Minibinder variants against NusB

The target is the transcription antitermination protein NusB from Wohlfahrtiimonas: MSNKREFERMMWARRFALQGLYEWQVSQTQVDQIERSFAENPEFVKANTEAFSNLLRGSIRTQGQVNELITPLLDRPIEQLDLVERAVLWLGGFELLEHPEIPYKVVINESVNLAKKFGANQSYKFINGILDKVAEKVRIDYH

The starting design is an 80-residue minibinder: MKIDKSTPELAARDADEALKALRKSINSLPLSPSTRLKLAKKYGDTLFLLMETKGELANPEIRNTVVDKVEGIMEELKNA

Predicted complex (target, then binder):
């Protein structure tokens, strides 16, 4: 499998994980039900499905750690963040914490791309600044 | 909010604004758990569809499909 094809499958995995995190926050239902619902999306075949599950479940699992890391950096309570922006931070935070094999600059760039596409205007600058400070704190490869 | 389907640009703009408003309403209104799950899924699917088809809204079938999905969520939320 080419690196470009796998990069694209990981991009799709992140996109769907973001959608799943949004749905999880809104519905307050079990992640199993949300995860299964993606089989109904005809575009889901484009994603690395193992990566999607890892990203979705891992982001939910590490949200407490990510919240502790980002809360001092926010200008408002975390409950008042836009749900898409909060999901991007959870997803990027999870990858920074548990995927050291991915360079931190790649994690931040992909998170910024999600924020540009799905977040509020200019929210990507906010996401970039927060995740850079998280990376500084948690990544050995930070420079 | 009303979505103007007369041109691709107006449809895209109005659909995007409607989805932003729907996101806020879904988050803030006291919806039942089953209604919230249903609307959250429809919202997510529709947002991805709009982002994937913005360059194709000159095709009236695609434009009508996107607008119908956004308006369907708005109507369902109004009746919830």
């Amino acid at each position: 499998m080419s690196n470009k094809r796998e990069f694209e499958r990981m991009m799709w995995a992140r996109r769907f994980a973001l959608q799943g995190l949004y749905e999880w926050q809104v519905s307050q239902t079990q992640v199993d039900q949300i995860e299964r619902s993606f089989a109904e999306n005809p575009e889901f075949v484009k994603a690395n499905t193992e990566a999607f599950s890892n990203l979705l479940r891992g982001s939910i699992r590490t949200q407490g750690q990510v919240n502790e890391l980002i809360t001092p950096l926010l200008d408002r309570p975390i409950e008042q963040l836009d749900l898409v922006e909060r999901a991007v931070l959870w997803l990027g935070g999870f990858e920074l914490l548990e995927h050291p094999e991915i360079p931190y600059k790649v994690v931040i760039n992909e998170s910024v791309n999600l924020a540009k596409k799905f977040g509020a205007n200019q929210s990507y600058k906010f996401i970039n600044g927060i995740l850079d400070k998280v990376a500084e704190k948690v990544r050995i490869d930070y420079h | 909010m009303k979505i103007d389907k007369s041109t691709p640009e107006l449809a895209a703009r109005d659909a995007d604004e409607a989805l932003k408003a729907l996101r806020k309403s879904i988050n803030s209104l006291p919806l039942s758990p089953s209604t919230r799950l249903k609307l959250a899924k429809k919202y997510g699917d529709t947002l991805f569809l709009l982002m994937e088809t913005k360059g194709e809204l000159a095709n009236p079938e695609i434009r009508n499909t996107v607008v119908d999905k956004v308006e369907g969520i708005m109507e369902e939320l109004k009746n919830a």

The site centers on the NusB helix carrying Arg15, Gln19, Tyr22, Glu23 and Val26. Around it lie the stretch from Gln28 to Phe38, the residues Asp82 to Val84, and Phe118. The binder approaches with its first two helices. All structures here are computed rather than measured, so every effect on binding is a prediction. Each trial mutates the reference, the best design so far, beginning with the starting sequence.

Trial 1 sets R23W with E52T against the reference, and predicted binding is far inferior. Binder Arg23, in the first helix, forms a salt bridge with target Asp82, and binder Glu52, in the second, forms one with target Arg15. Both charges disappear, but the variant cannot be placed reliably, and the blame cannot be divided.

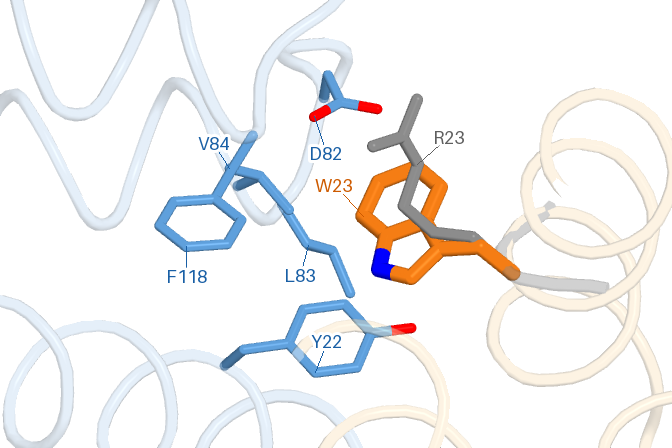
R23W overlaid on the earlier pose near target Tyr22 and Asp82, with the old side chain gray, the new one orange and target residues blue. Only one of the repeated predictions is pictured each time, with dashes for its possible hydrogen bonds; the description keeps to bonds found in a majority of the models.

Trial 2, L37H, has essentially no predicted effect. Leu37, in the binder's second helix, rests against target Ser27. Histidine keeps that contact and adds a hydrogen bond to target Thr29, which may only repay the cost of shedding water. Leucine stays.

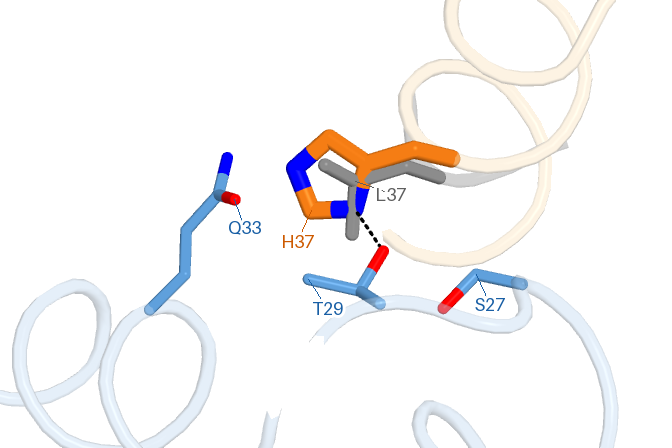
L37H beside target Ser27, Thr29 and Gln33.

In trial 3, R23E with F48L is expected to weaken binding. The binder gives up the arginine that pairs with target Asp82 and the ring of Phe48, which reaches from its second helix to target Arg15, Gln19 and Phe118. The new arrangement is too uncertain to explain the loss.

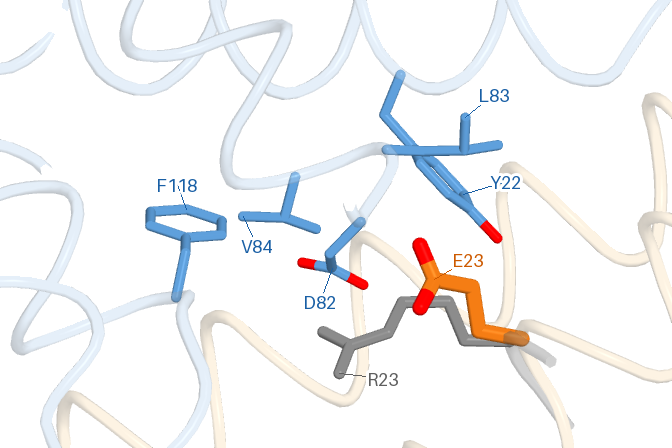
R23E near target Tyr22, Asp82 and Leu83.

In trial 4, R23E with L37F likely wins on modeled binding by a wide margin. Binder Glu23 trades the arginine's salt bridge for a hydrogen bond to target Tyr22 and contact with Leu83. Where leucine met target Ser27, binder Phe37 reaches target Thr29, Gln33 and Ile34, and binder Tyr43, Leu47 and Phe48 gain interactions with target Tyr22. Broader packing plausibly helps, though neither mutation is isolated. Both enter the reference.

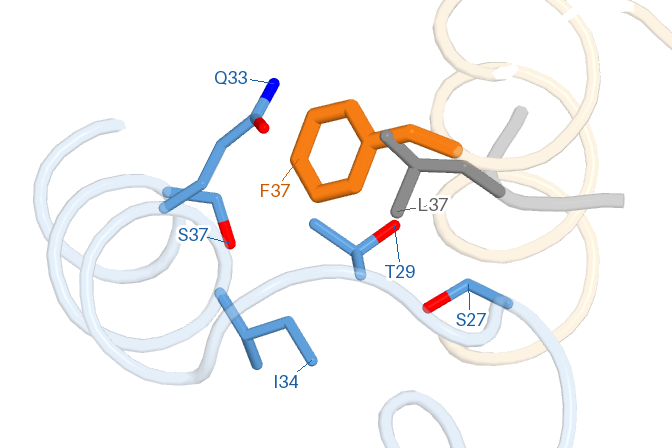
L37F beside target Thr29, Gln33 and Ile34.

If the binder acquires F48L, as in trial 5, the complex is predicted to be much less stable. Binder Phe48 now lies against target Arg15, Leu18, Gln19, Tyr22 and Phe118. Leucine instead meets target Trp12, Arg15 and Phe16, while the binder shifts and its Glu23 lets go of target Tyr22 and Leu83. The broad ring seems to seat the binder in a way leucine cannot.

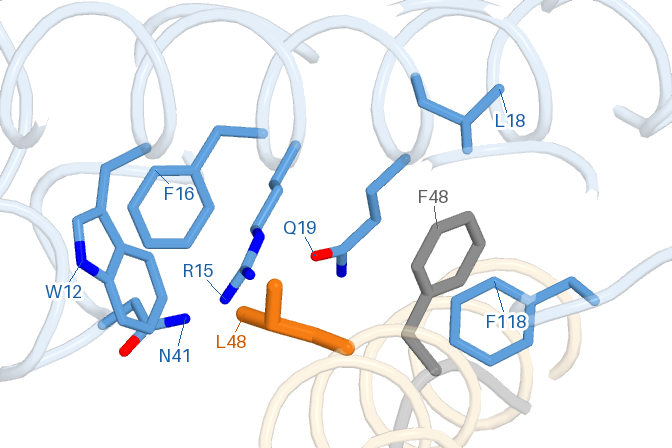
F48L among target Trp12, Arg15, Phe16 and Phe118.

For L47K, trial 6, computed binding is much higher. Leu47, in the binder's second helix, touches target Tyr22, and lysine extends the contact to Val84. Binder Tyr43 exchanges its hydrogen bond to target Tyr22 for packing against Val26. Lysine's long carbon chain can pack while its charge may suit nearby target Asp82, although no salt bridge is seen. Lys47 is carried forward.

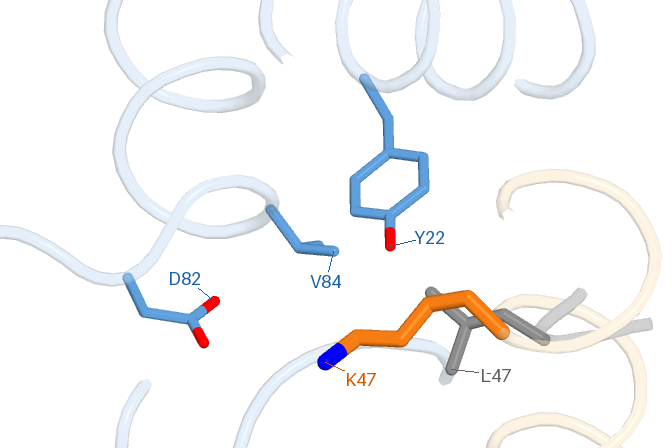
L47K beside target Tyr22, Asp82 and Val84.

Trial 7 compares Y43T with the reference and finds predicted binding far poorer. Tyr43, in the binder's second helix, leans on target Val26. Threonine makes no lasting contact and the binder docks differently, suggesting that this reference relies on the tyrosine to hold its position.

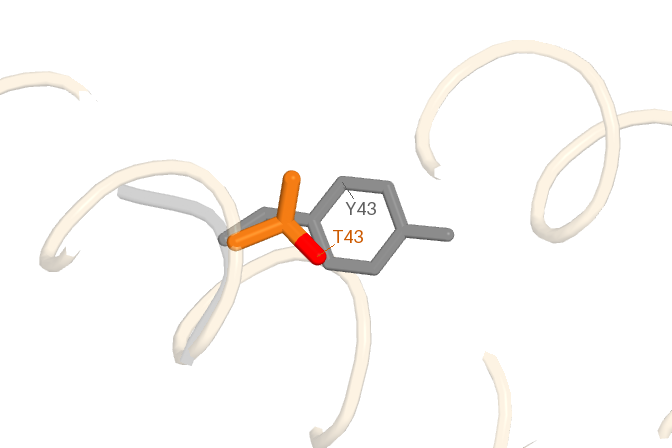
Y43T with the old binder overlaid on the new pose and no target residue close enough to draw.

Trial 8, F37M with Y43T, is favorable for predicted binding. Binder Met37 keeps the phenylalanine's contacts with target Thr29 and Ile34 but drops Gln33 and Ser37. Binder Thr43 settles against target Tyr22, and binder Asn27 gains hydrogen bonds to target Gln25 and Gln28. Only Met37 separates this variant from the previous one, so its flexibility may permit a fit that suits threonine. Both mutations join the reference.

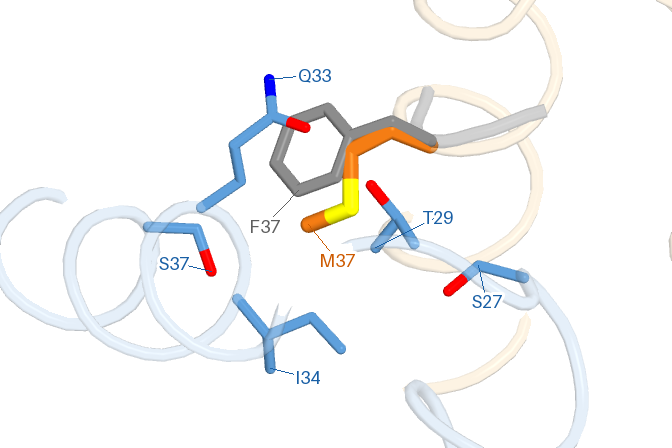
F37M beside target Thr29, Gln33, Ile34 and Ser37.

For trial 9, the expectation is that N27M with M37F weakens binding sharply. Methionine cannot replace the side-chain hydrogen bonds from Asn27, in the binder's first helix, to the target backbone at Gln25 and Val26. The binder also regains the Phe37 and Thr43 pairing of trial 7. Either could hurt, and no dependable complex emerges.

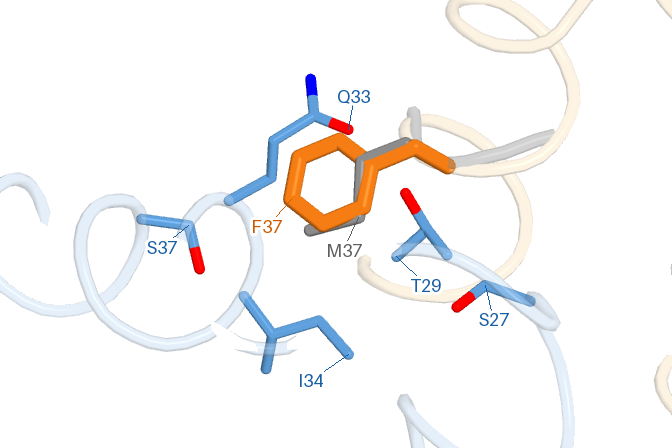
M37F overlaid on the earlier pose near target Thr29, Gln33 and Ile34.

In trial 10, F48I with E52L likely loses heavily on modeled binding. The binder sheds both its Phe48 ring and the Glu52 charge that pairs with target Arg15. Aliphatic side chains appear to be poor substitutes, though their placement is uncertain and their separate costs unknown.

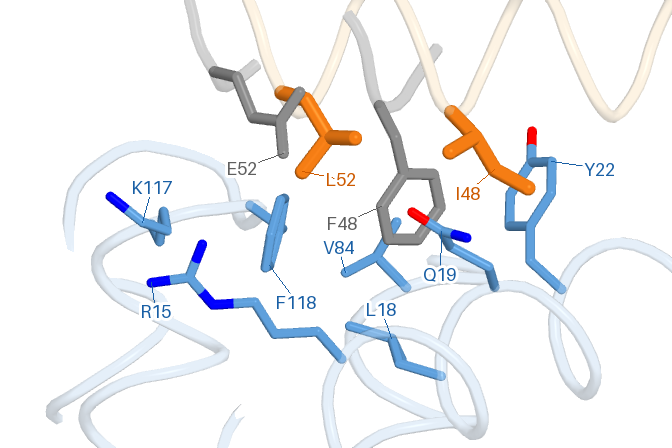
F48I and E52L near target Arg15, Tyr22 and Phe118.

With G44A, trial 11, the complex is predicted to be about as stable as before. Gly44, in the binder's second helix, only grazes target Gln19, Tyr22 and Glu23. Alanine packs against the latter two, but binder Lys41 loses its salt bridge to target Glu23 and hydrogen bond to Ser37. The changes may cancel, and glycine stays.

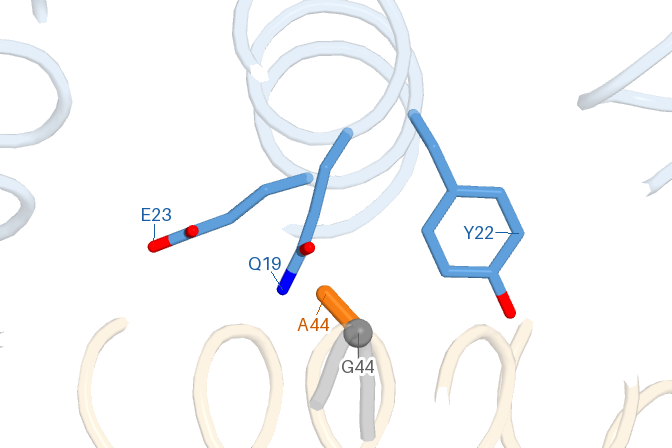
G44A beside target Gln19, Tyr22 and Glu23.

For K47A with F48P, trial 12, computed binding is much lower. Both original binder residues touch target Tyr22. Alanine has little reach, and proline removes the aromatic ring and probably distorts the helix. No trustworthy pose is available to check this reasoning.

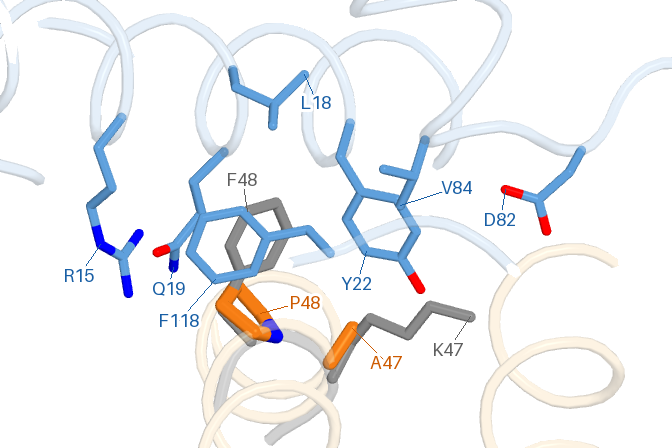
K47A and F48P overlaid on the earlier pose near target Tyr22, Val84 and Phe118.

Trial 13 weighs A40Y with F48L against the reference, and predicted binding is far inferior. Ala40, in the binder's second helix, sits against target Val26 and Ser27, where tyrosine might not fit. However, the docking is unresolved, and F48L is costly alone in trial 5, so tyrosine's own effect is unknown.

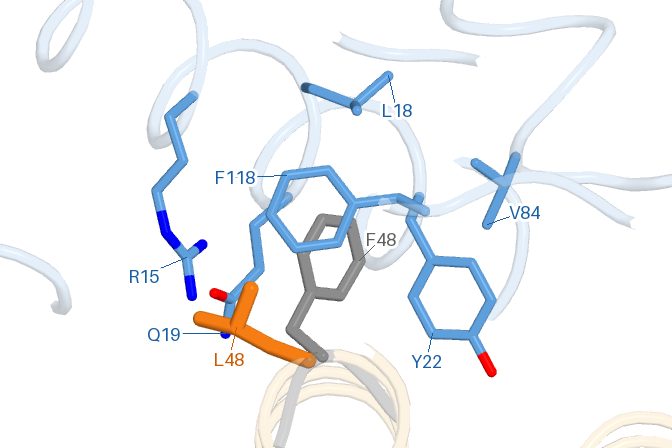
F48L overlaid on the earlier pose near target Leu18, Tyr22 and Phe118.

Trial 14, E52K, is strongly unfavorable in the prediction. Binder Glu52 pairs with target Arg15 and touches Phe118, whereas lysine merely brushes target Lys117. Contacts from binder Asn27, Lys41 and Thr43 also lapse. The likely cause is replacing a salt bridge with a positive charge in an already positive region.

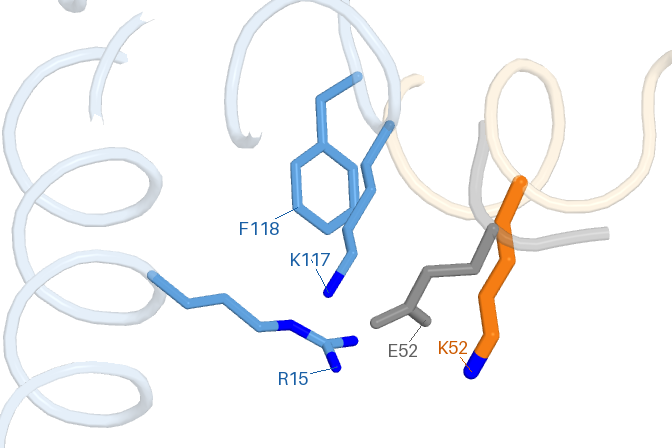
E52K near target Arg15, Lys117 and Phe118.

In trial 15, I26K is expected to weaken binding. Ile26, in the binder's first helix, rests on target Val26, which lysine hardly reaches. Neighboring binder Asn27 loses its hydrogen bonds to target Gln25 and Gln28. A branched nonpolar side chain probably suits the valine better and steadies this edge of the interface.

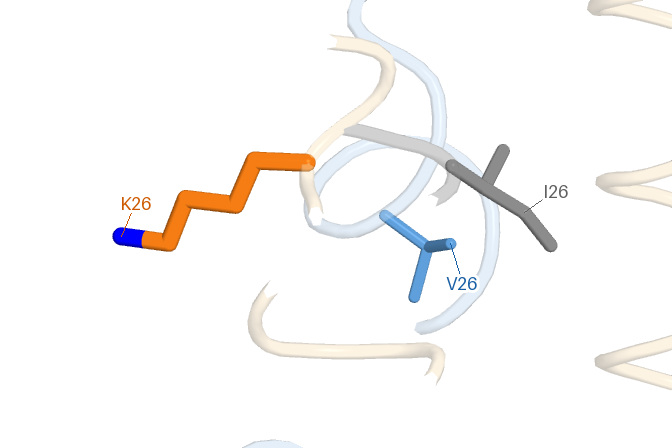
I26K beside target Val26, with the old binder overlaid on the new pose.

In trial 16, K41L likely loses to the reference on modeled binding by a wide margin. Lys41, in the binder's second helix, forms a salt bridge with target Glu23 and a hydrogen bond with Ser37. Leucine can make neither and turns up against target Gln19 and Phe118, while binder Met37 leaves target Thr29 and Ile34. The polar links seem to keep the helix aligned.

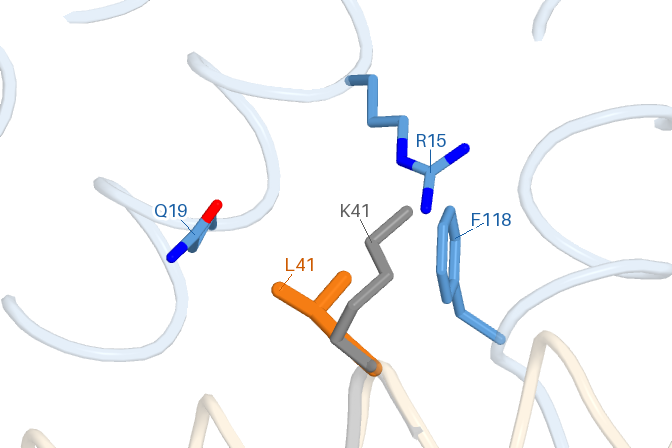
K41L near target Arg15, Gln19 and Phe118, with the old binder overlaid on the new pose.

Given K41Y with E52R, trial 17, the complex is predicted to be much less stable. Binder Tyr41 touches target Ser37 without lysine's polar bonds, and binder Arg52 puts a like charge beside target Arg15, formerly a salt bridge partner. Both probably contribute, judging from the single mutations at these positions.

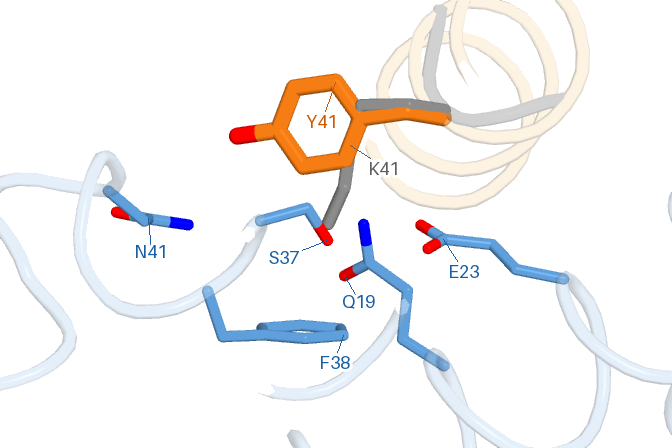
K41Y near target Gln19, Glu23 and Ser37.

The best design is the trial 8 variant, which carries R23E, L37M, Y43T and L47K and is predicted to bind far better than the start, with a confidently modeled interface: MKIDKSTPELAARDADEALKALEKSINSLPLSPSTRMKLAKKTGDTKFLLMETKGELANPEIRNTVVDKVEGIMEELKNA

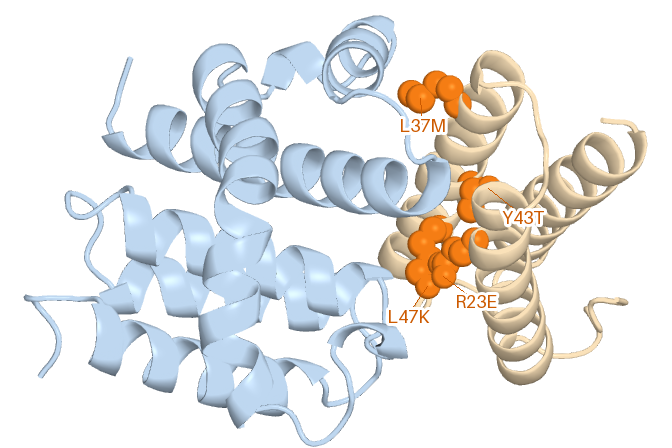
The final complex, with the target pale blue, the binder pale orange and side chains that differ from the start as orange spheres.

The predictions favor a binder whose second helix presents an aromatic ring between two complementary charges. Binder Phe48 fills the surface around target Leu18, Tyr22 and Phe118, binder Lys41 pairs with target Glu23, and binder Glu52 pairs with target Arg15. Lysine is preferred over leucine at binder position 47, beside target Tyr22. Binder position 37 does well with a nonpolar side chain reaching target Thr29 and Ile34, specifically methionine when position 43 is threonine. On the first helix, the favored design sets Ile26 against target Val26, while its Glu23 and Asn27 supply hydrogen bonds whose individual value remains untested.

The predictions disfavor removing the ring at binder position 48, making 41 nonpolar, placing a positive charge at 52 or 26, and pairing Thr43 with Phe37. Extra contacts alone, as with binder His37 or Ala44, bring no clear predicted gain.